A lone tryptophan sits among proline-rich loops at the binding site of the target, a DUF4440 domain-containing protein from Pseudomonadota. The binder is a helical minibinder of 69 residues. All structures and binding outcomes here are computed predictions, and none comes from an experiment.

Target sequence: MASLSPHPLWRMEQQFWLGDAAFHAQHLAPGALMVLPPPVGVLDRAGTLASIRGVPRWETVRFDDQVLADDGTGVVVLAYRAHASRGAPGGAYAALCSSTYVRHQDQWLLALHHQTPLP

Starting binder: MSLYEKVLEIREKIKKLPIGSEAFYKAYKEAVEIIEKNIGAFSEEEKEILEEFYRKGKEAVEYHKRLNQ

Folding the sequences together gives this model.
């Protein structure tokens, strides 16, 4: 299991990597944007859901260099290095990432996610 | 099947691969190679339909090369 902080959003972030389209539909903000590696670029909420529908997700993910910013305004920013795998030999993927969550009533929703792939 | 149909099949396959994965970039590379090696086999209509996909594929191939250097 990836190293998790006490803040529940780190577990939710892991679930975005591992989870299916149903998870994403429940936790993406209405105006969510994903900034993904070329040539995909920027996807809105509908584009994000379409991109993962019927697609195998990551089998494992670990986070390093985790930083969380929360000043109590209803916005939380996560920044981290991700290490993901689909289980194939040599199939590792690494990226510098950030995610911005916004509070909506009693729920945190992902508003922005960015991946910068690493070699 | 035709080379055009093969390229369209790869385009659909890419939609089902995890964005950023090795398989994702390898699929783009395969499609780009088919197009470049066989451009004379495509009609003008087929070239027009594939133009954006080809442009994105070239971007993907170049990015993946730099990432792995």
């Amino acid at each position: 299991m990836a190293s998790l902080s006490p803040h529940p959003l780190w577990r939710m972030e892991q679930q975005f990597w591992l989870g299916d389209a149903a998870f994403h539909a429940q936790h993406l903000a209405p105006g969510a944007l994903m900034v993904l590696p070329p040539p995909v670029g920027v996807l809105d909420r509908a584009g994000t859901l379409a991109s993962i529908r019927g697609v195998p997700r990551w089998e494992t993910v670990r986070f390093d260099d985790q930083v969380l910013a929360d000043d109590g305004t209803g916005v939380v920013v996560l920044a981290y290095r991700a290490h993901a795998s689909r289980g194939a030999p040599g199939g590792a993927y690494a990226a510098l990432c950030s995610s911005t969550y916004v509070r909506h009533q009693d729920q945190w929703l992902l508003a922005l996610h960015h991946q910068t792939p690493l070699p | 099947m035709s080379l055009y149909e093969k390229v369209l099949e790869i385009r659909e396959k890419i939609k089902k691969l995890p964005i950023g994965s090795e398989a994702f970039y390898k699929a783009y590379k395969e499609a780009v190679e088919i197009i470049e090696k066989n451009i004379g086999a495509f009609s003008e209509e087929e070239k027009e339909i594939l133009e954006e996909f080809y442009r994105k594929g070239k971007e993907a191939v170049e990015y993946h090369k730099r990432l792995n250097q």

Each mutant is made from the template, the best design so far, and compared with it. Residues are the binder's unless assigned to the target.

P18A+I19Y alters a binder loop, where P18 rests against target W58 and R86 and I19 against target L36 and V40. The mutant ranks far lower. It yields no reliable bound pose, and neither substitution can be blamed alone.

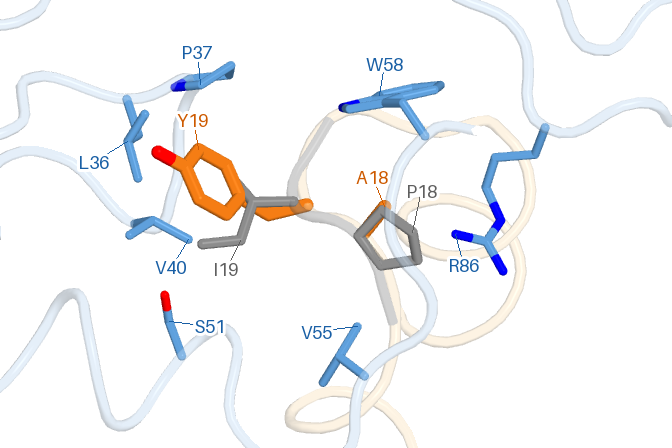
P18A+I19Y laid onto the template's pose near target L36, V40, W58 and R86, with old side chains gray, new ones orange and target residues blue. The close-ups each come from a single predicted structure, whose polar contacts are dashed; the text counts only contacts that most of the models share.

Y63F removes a hydroxyl from helix 3, where Y63 meets target P38 and P117. This is predicted to boost binding, and the mutant becomes the template. F63 touches the same prolines, whose nonpolar rings probably suit a side chain with no polar group to desolvate.

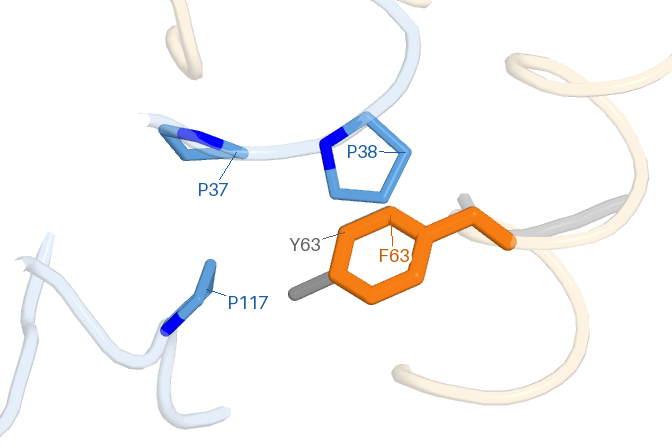
Y63F beside target P37, P38 and P117.

P18W puts a large aromatic in place of the proline lying against target W58 and R86. The modelled interface deteriorates sharply. The binder cannot be placed with confidence, perhaps because tryptophan is too bulky or the loop needs proline's constrained backbone.

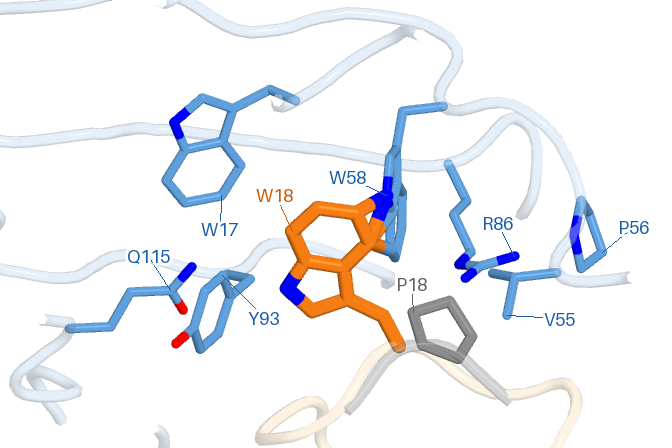
P18W among target V55, P56, W58 and R86.

S21T adds a methyl group to a loop serine that only grazes target W58. The calculation favors it, and it is carried forward. T21 fits against target W58 and G91. Elsewhere, the K16 backbone gains a hydrogen bond to target R86, and the E22 and A23 backbones bond to that of target G90, though I19 loses target L36. The branched threonine may steady the loop in a shape that lets the backbones pair.

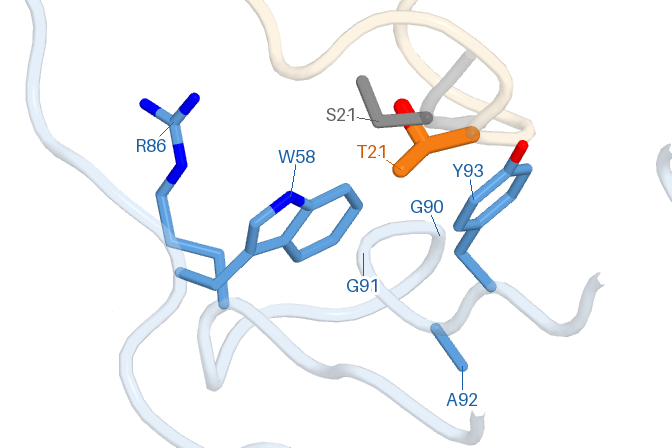
S21T with target W58, R86, G90 and G91.

P18L+L67Y changes both the proline at target W58 and R86 and a helix 3 leucine lying along target P117, L118 and P119. The pair is expected to reduce affinity greatly. Both positions keep their partners; L18 adds target R57, and Y67 hydrogen bonds to the backbone of target P117 and L118. However, the bonds from K16 to target R86 and from E22 to target G90 disappear. That suggests a disturbed loop, though neither substitution is isolated.

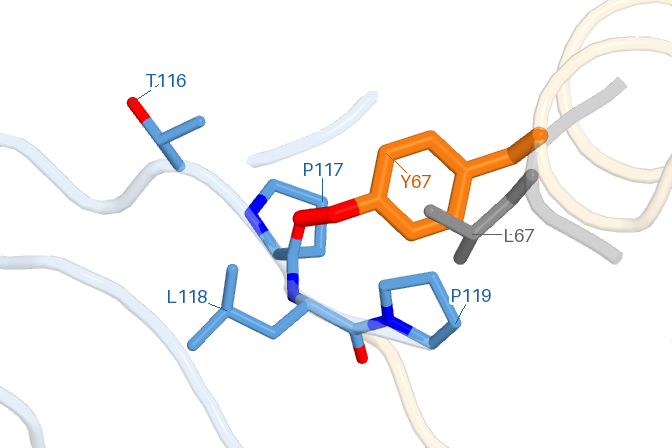
L67Y alongside target P117, L118 and P119.

P18V offers target W58 and R86 a side chain close in size to the proline they touch. It ranks far below the template. V18 reaches both, but the same K16 and E22 hydrogen bonds are lost, as is the contact of T21 with target G91. Bulk alone therefore seems a poor explanation at position 18; proline more likely sets the loop's shape.

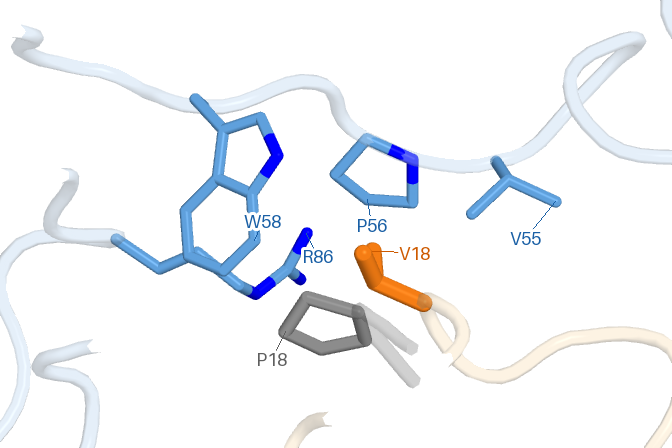
P18V next to target W58 and R86.

G20L+A60L enlarges the loop glycine that brushes target P37 and Y93 and the helix 3 alanine that abuts target P39. Predicted binding diminishes steeply. No dependable complex emerges, possibly because one or both positions lack room for leucine.

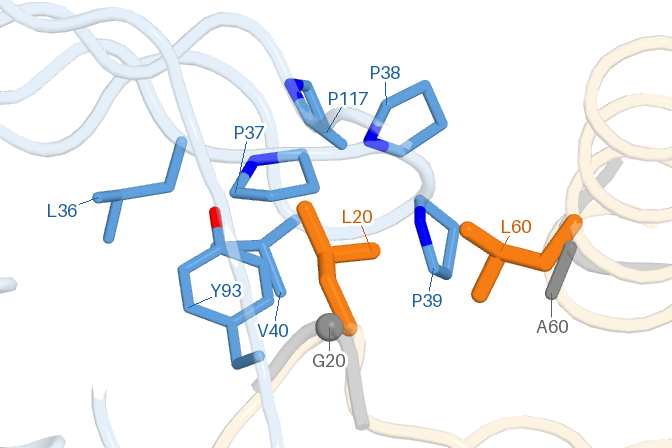
G20L+A60L laid onto the template's pose near target P37, P39 and Y93.

K47R exchanges basic residues at a helix 3 position with no lasting target contact. The ranking hardly moves, so the template stays. R47 also makes no steady contact, which probably explains the indifference.

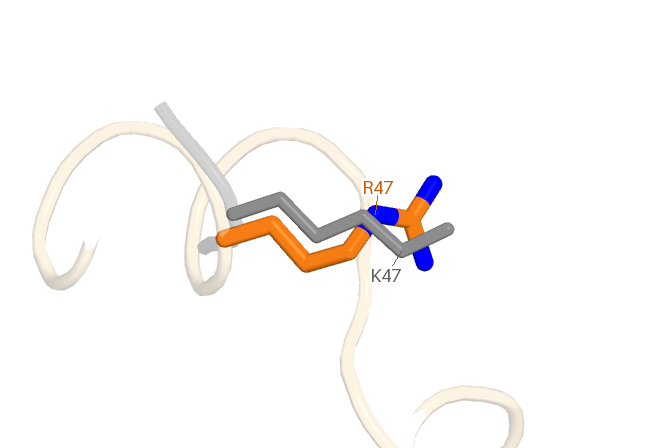
K47R, with no target residue close enough to be drawn.

F24Y+F63Y adds hydroxyls to the helix 2 ring touching target P39 and the helix 3 ring touching target P38 and P117. The calculation disfavors this mutant. Y24 retains target P39, but Y63 loses target P117 and L67 loses target L118. Undoing the earlier gain at position 63 could account for this, leaving the effect of F24Y uncertain.

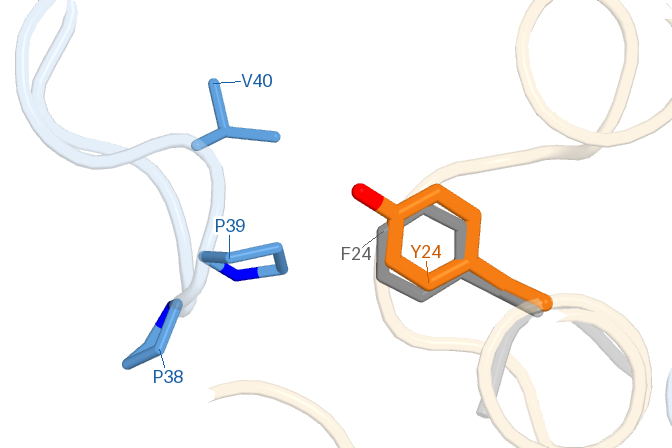
F24Y near target P38, P39 and V40.

F24V trades the ring against target P39 for a short, branched side chain. A large loss of affinity is expected. The prediction settles on no trustworthy pose, suggesting that valine cannot replace the broad aromatic face presented to this proline; it may also suit the helix less well.

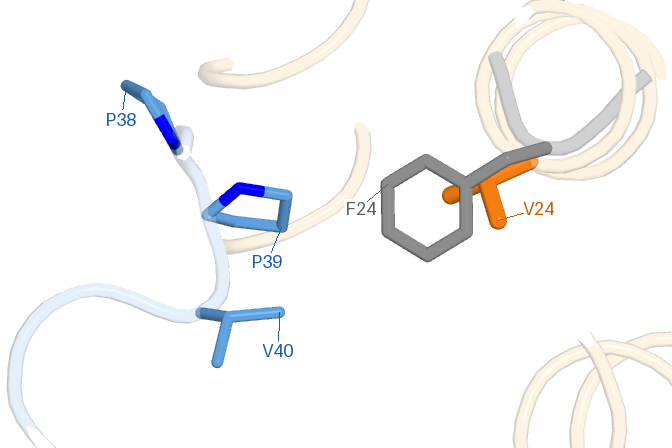
F24V laid onto the template's pose beside target P38, P39 and V40.

F63Y alone restores the hydroxyl on the ring at target P38 and P117. The mutant ranks lower. Y63 still meets both prolines, while L67 again loses target L118. This agrees with the earlier reverse substitution and suggests that the patch prefers a wholly nonpolar ring.

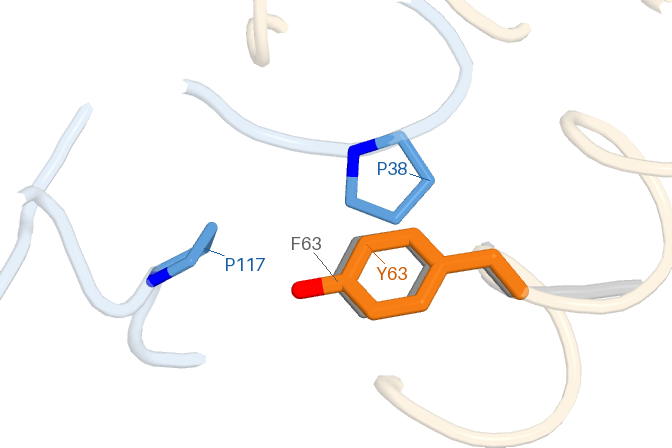
F63Y with target P38 and P117.

I14V shortens a helix 1 residue that has no persistent contact with the target. Predicted binding is essentially unchanged, and I14 is kept. Valine likewise stays off the interface, and the binder apparently tolerates the trimming.

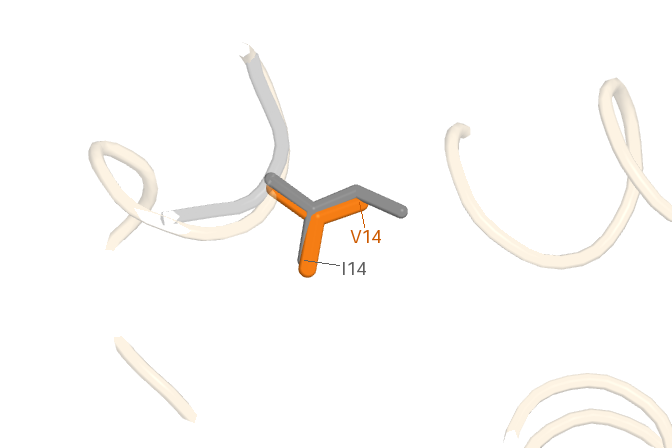
I14V, with no target residue within drawing distance.

E59R reverses the charge of a helix 3 residue lying across target P38 and P39. The modelled interface deteriorates. R59 only skims target P39; since the prolines are uncharged, lost packing is a likelier cause than repulsion from them.

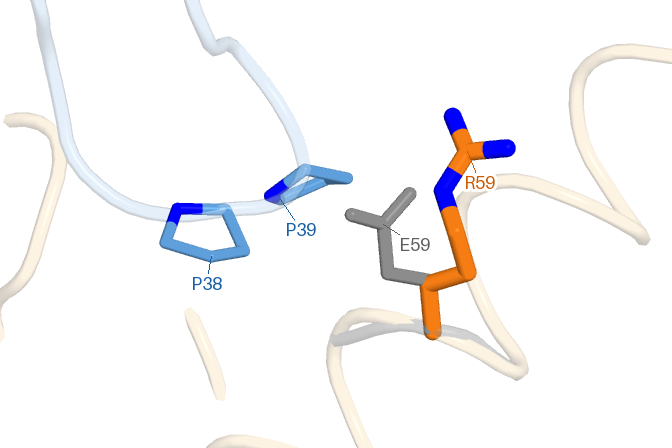
E59R near target P38 and P39.

E22D shortens a helix 2 residue that both touches target G90 and bonds to it backbone to backbone. The mutant ranks about level with the template and is not adopted. D22 gives up the packing but keeps the hydrogen bond, which presumably depends little on side-chain length.

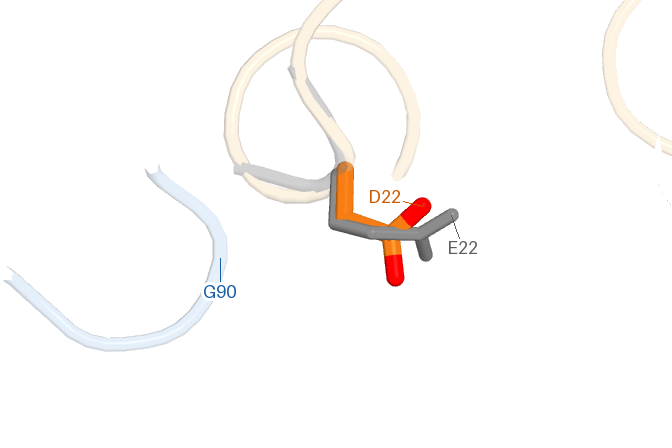
E22D beside target G90.

G20F+T21P replaces the glycine lightly touching target P37 and Y93 and the threonine set against target W58 and G91. It is strongly disfavored by the calculation. No convincing pose remains. Crowding by phenylalanine or a backbone constraint from proline could each deform the loop.

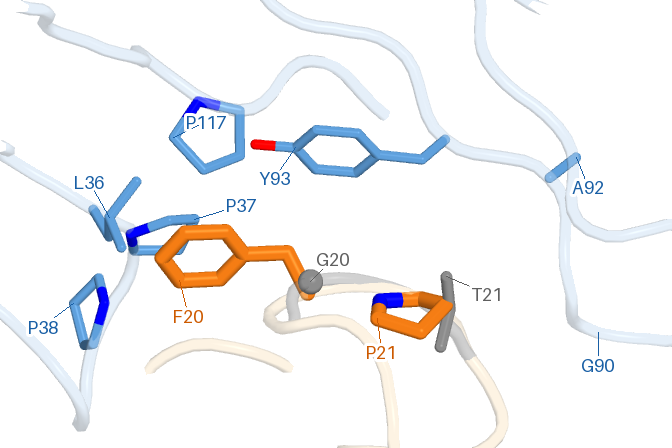
G20F+T21P laid onto the template's pose near target P37, G90 and Y93.

E22D+A23L changes neighbors whose backbones bond to target G90, with E22 also resting against it. The pair is expected to enhance affinity and becomes the template. The hydrogen bonds persist, and both D22 and L23 now lie against target G90. Because E22D alone is neutral, leucine's added nonpolar surface probably supplies the gain, though the two may cooperate.

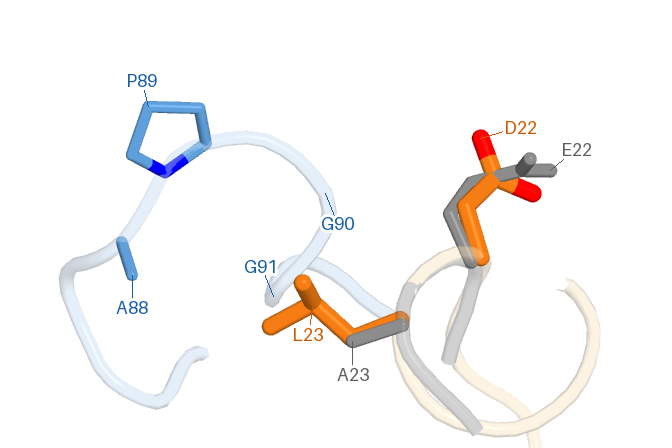
E22D+A23L by target A88, P89, G90 and G91.

T21N+E59W alters the threonine at target W58 and G91 and the glutamate at target P38 and P39. The result ranks much lower. N21 makes only glancing contact with target W58, G91 and Y93, and W59 keeps only target P38. D22 and L23 lose their hydrogen bonds to target G90, and D22 its packing there. This fits a loop-organizing role for threonine, but E59W may share the blame.

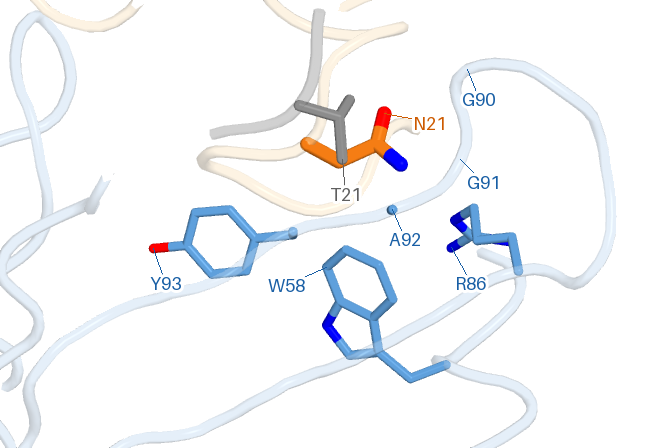
T21N among target W58, G90, G91 and Y93.

I19F puts a ring where isoleucine now nestles against target P37 and V40. It is predicted to diminish binding severely. F19 touches target L36 and V40 instead. That shift hardly explains so large a drop, though isoleucine's branched shape may fit better.

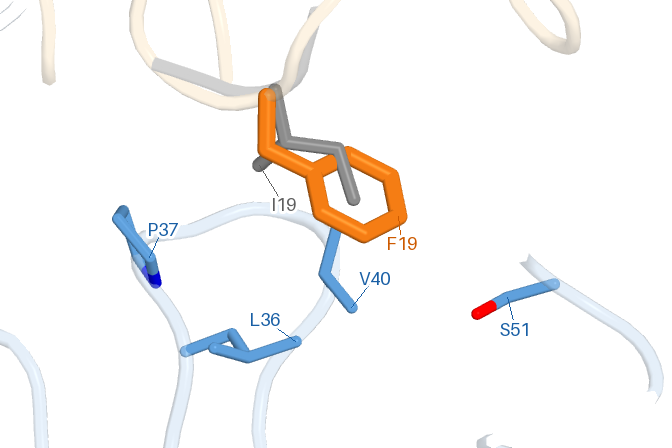
I19F with target L36, P37, V40 and S51.

I19T+A60L makes the residue at target P37 and V40 smaller and more polar, and enlarges the alanine at target P39. The modelled interface deteriorates badly. The binder's placement becomes uncertain; lost hydrophobic contact, crowding at position 60, or both could be responsible.

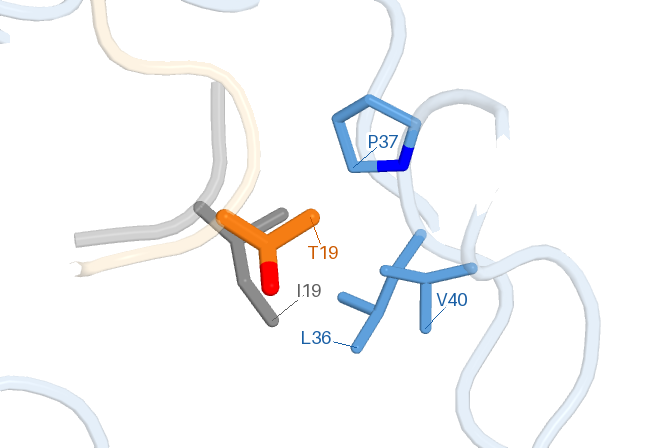
I19T laid onto the template's pose near target L36, P37 and V40.

The best design carries S21T+E22D+A23L+Y63F. It ranks far higher than the starting binder, and its interface is predicted with confidence.

Final binder: MSLYEKVLEIREKIKKLPIGTDLFYKAYKEAVEIIEKNIGAFSEEEKEILEEFYRKGKEAVEFHKRLNQ

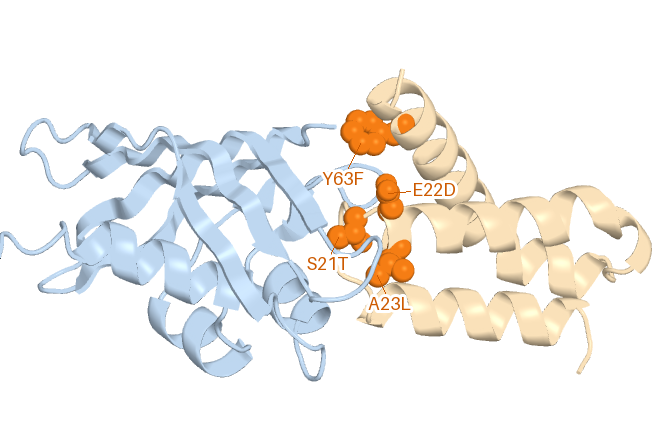
The final complex, with the target pale blue, the binder pale orange and side chains that differ from the start as orange spheres.

The predictions favor a binder that covers this target's prolines with closely fitting, largely nonpolar surface. F24, Y28, K56, E59 and A60 surround target P39, while Y25 hydrogen bonds to the backbone of target P38. Phenylalanine is preferred to valine at position 24 and to tyrosine at 63, and glutamate to arginine at 59. L67 extends the nonpolar cover along target P117 to P119.

Around target W58, the calculation favors a precisely shaped loop, with proline at 18, isoleucine at 19 and threonine at 21. Backbone hydrogen bonds to target R86 and G90 flank that loop, and leucine at 23, tested with aspartate at 22, adds contact. Replacing P18 or putting phenylalanine at 19 is best avoided. Enlarging G20 or A60 also looks risky, although that evidence comes only from paired substitutions. Conservative changes away from the interface, at 14 and 47, bring no predicted benefit.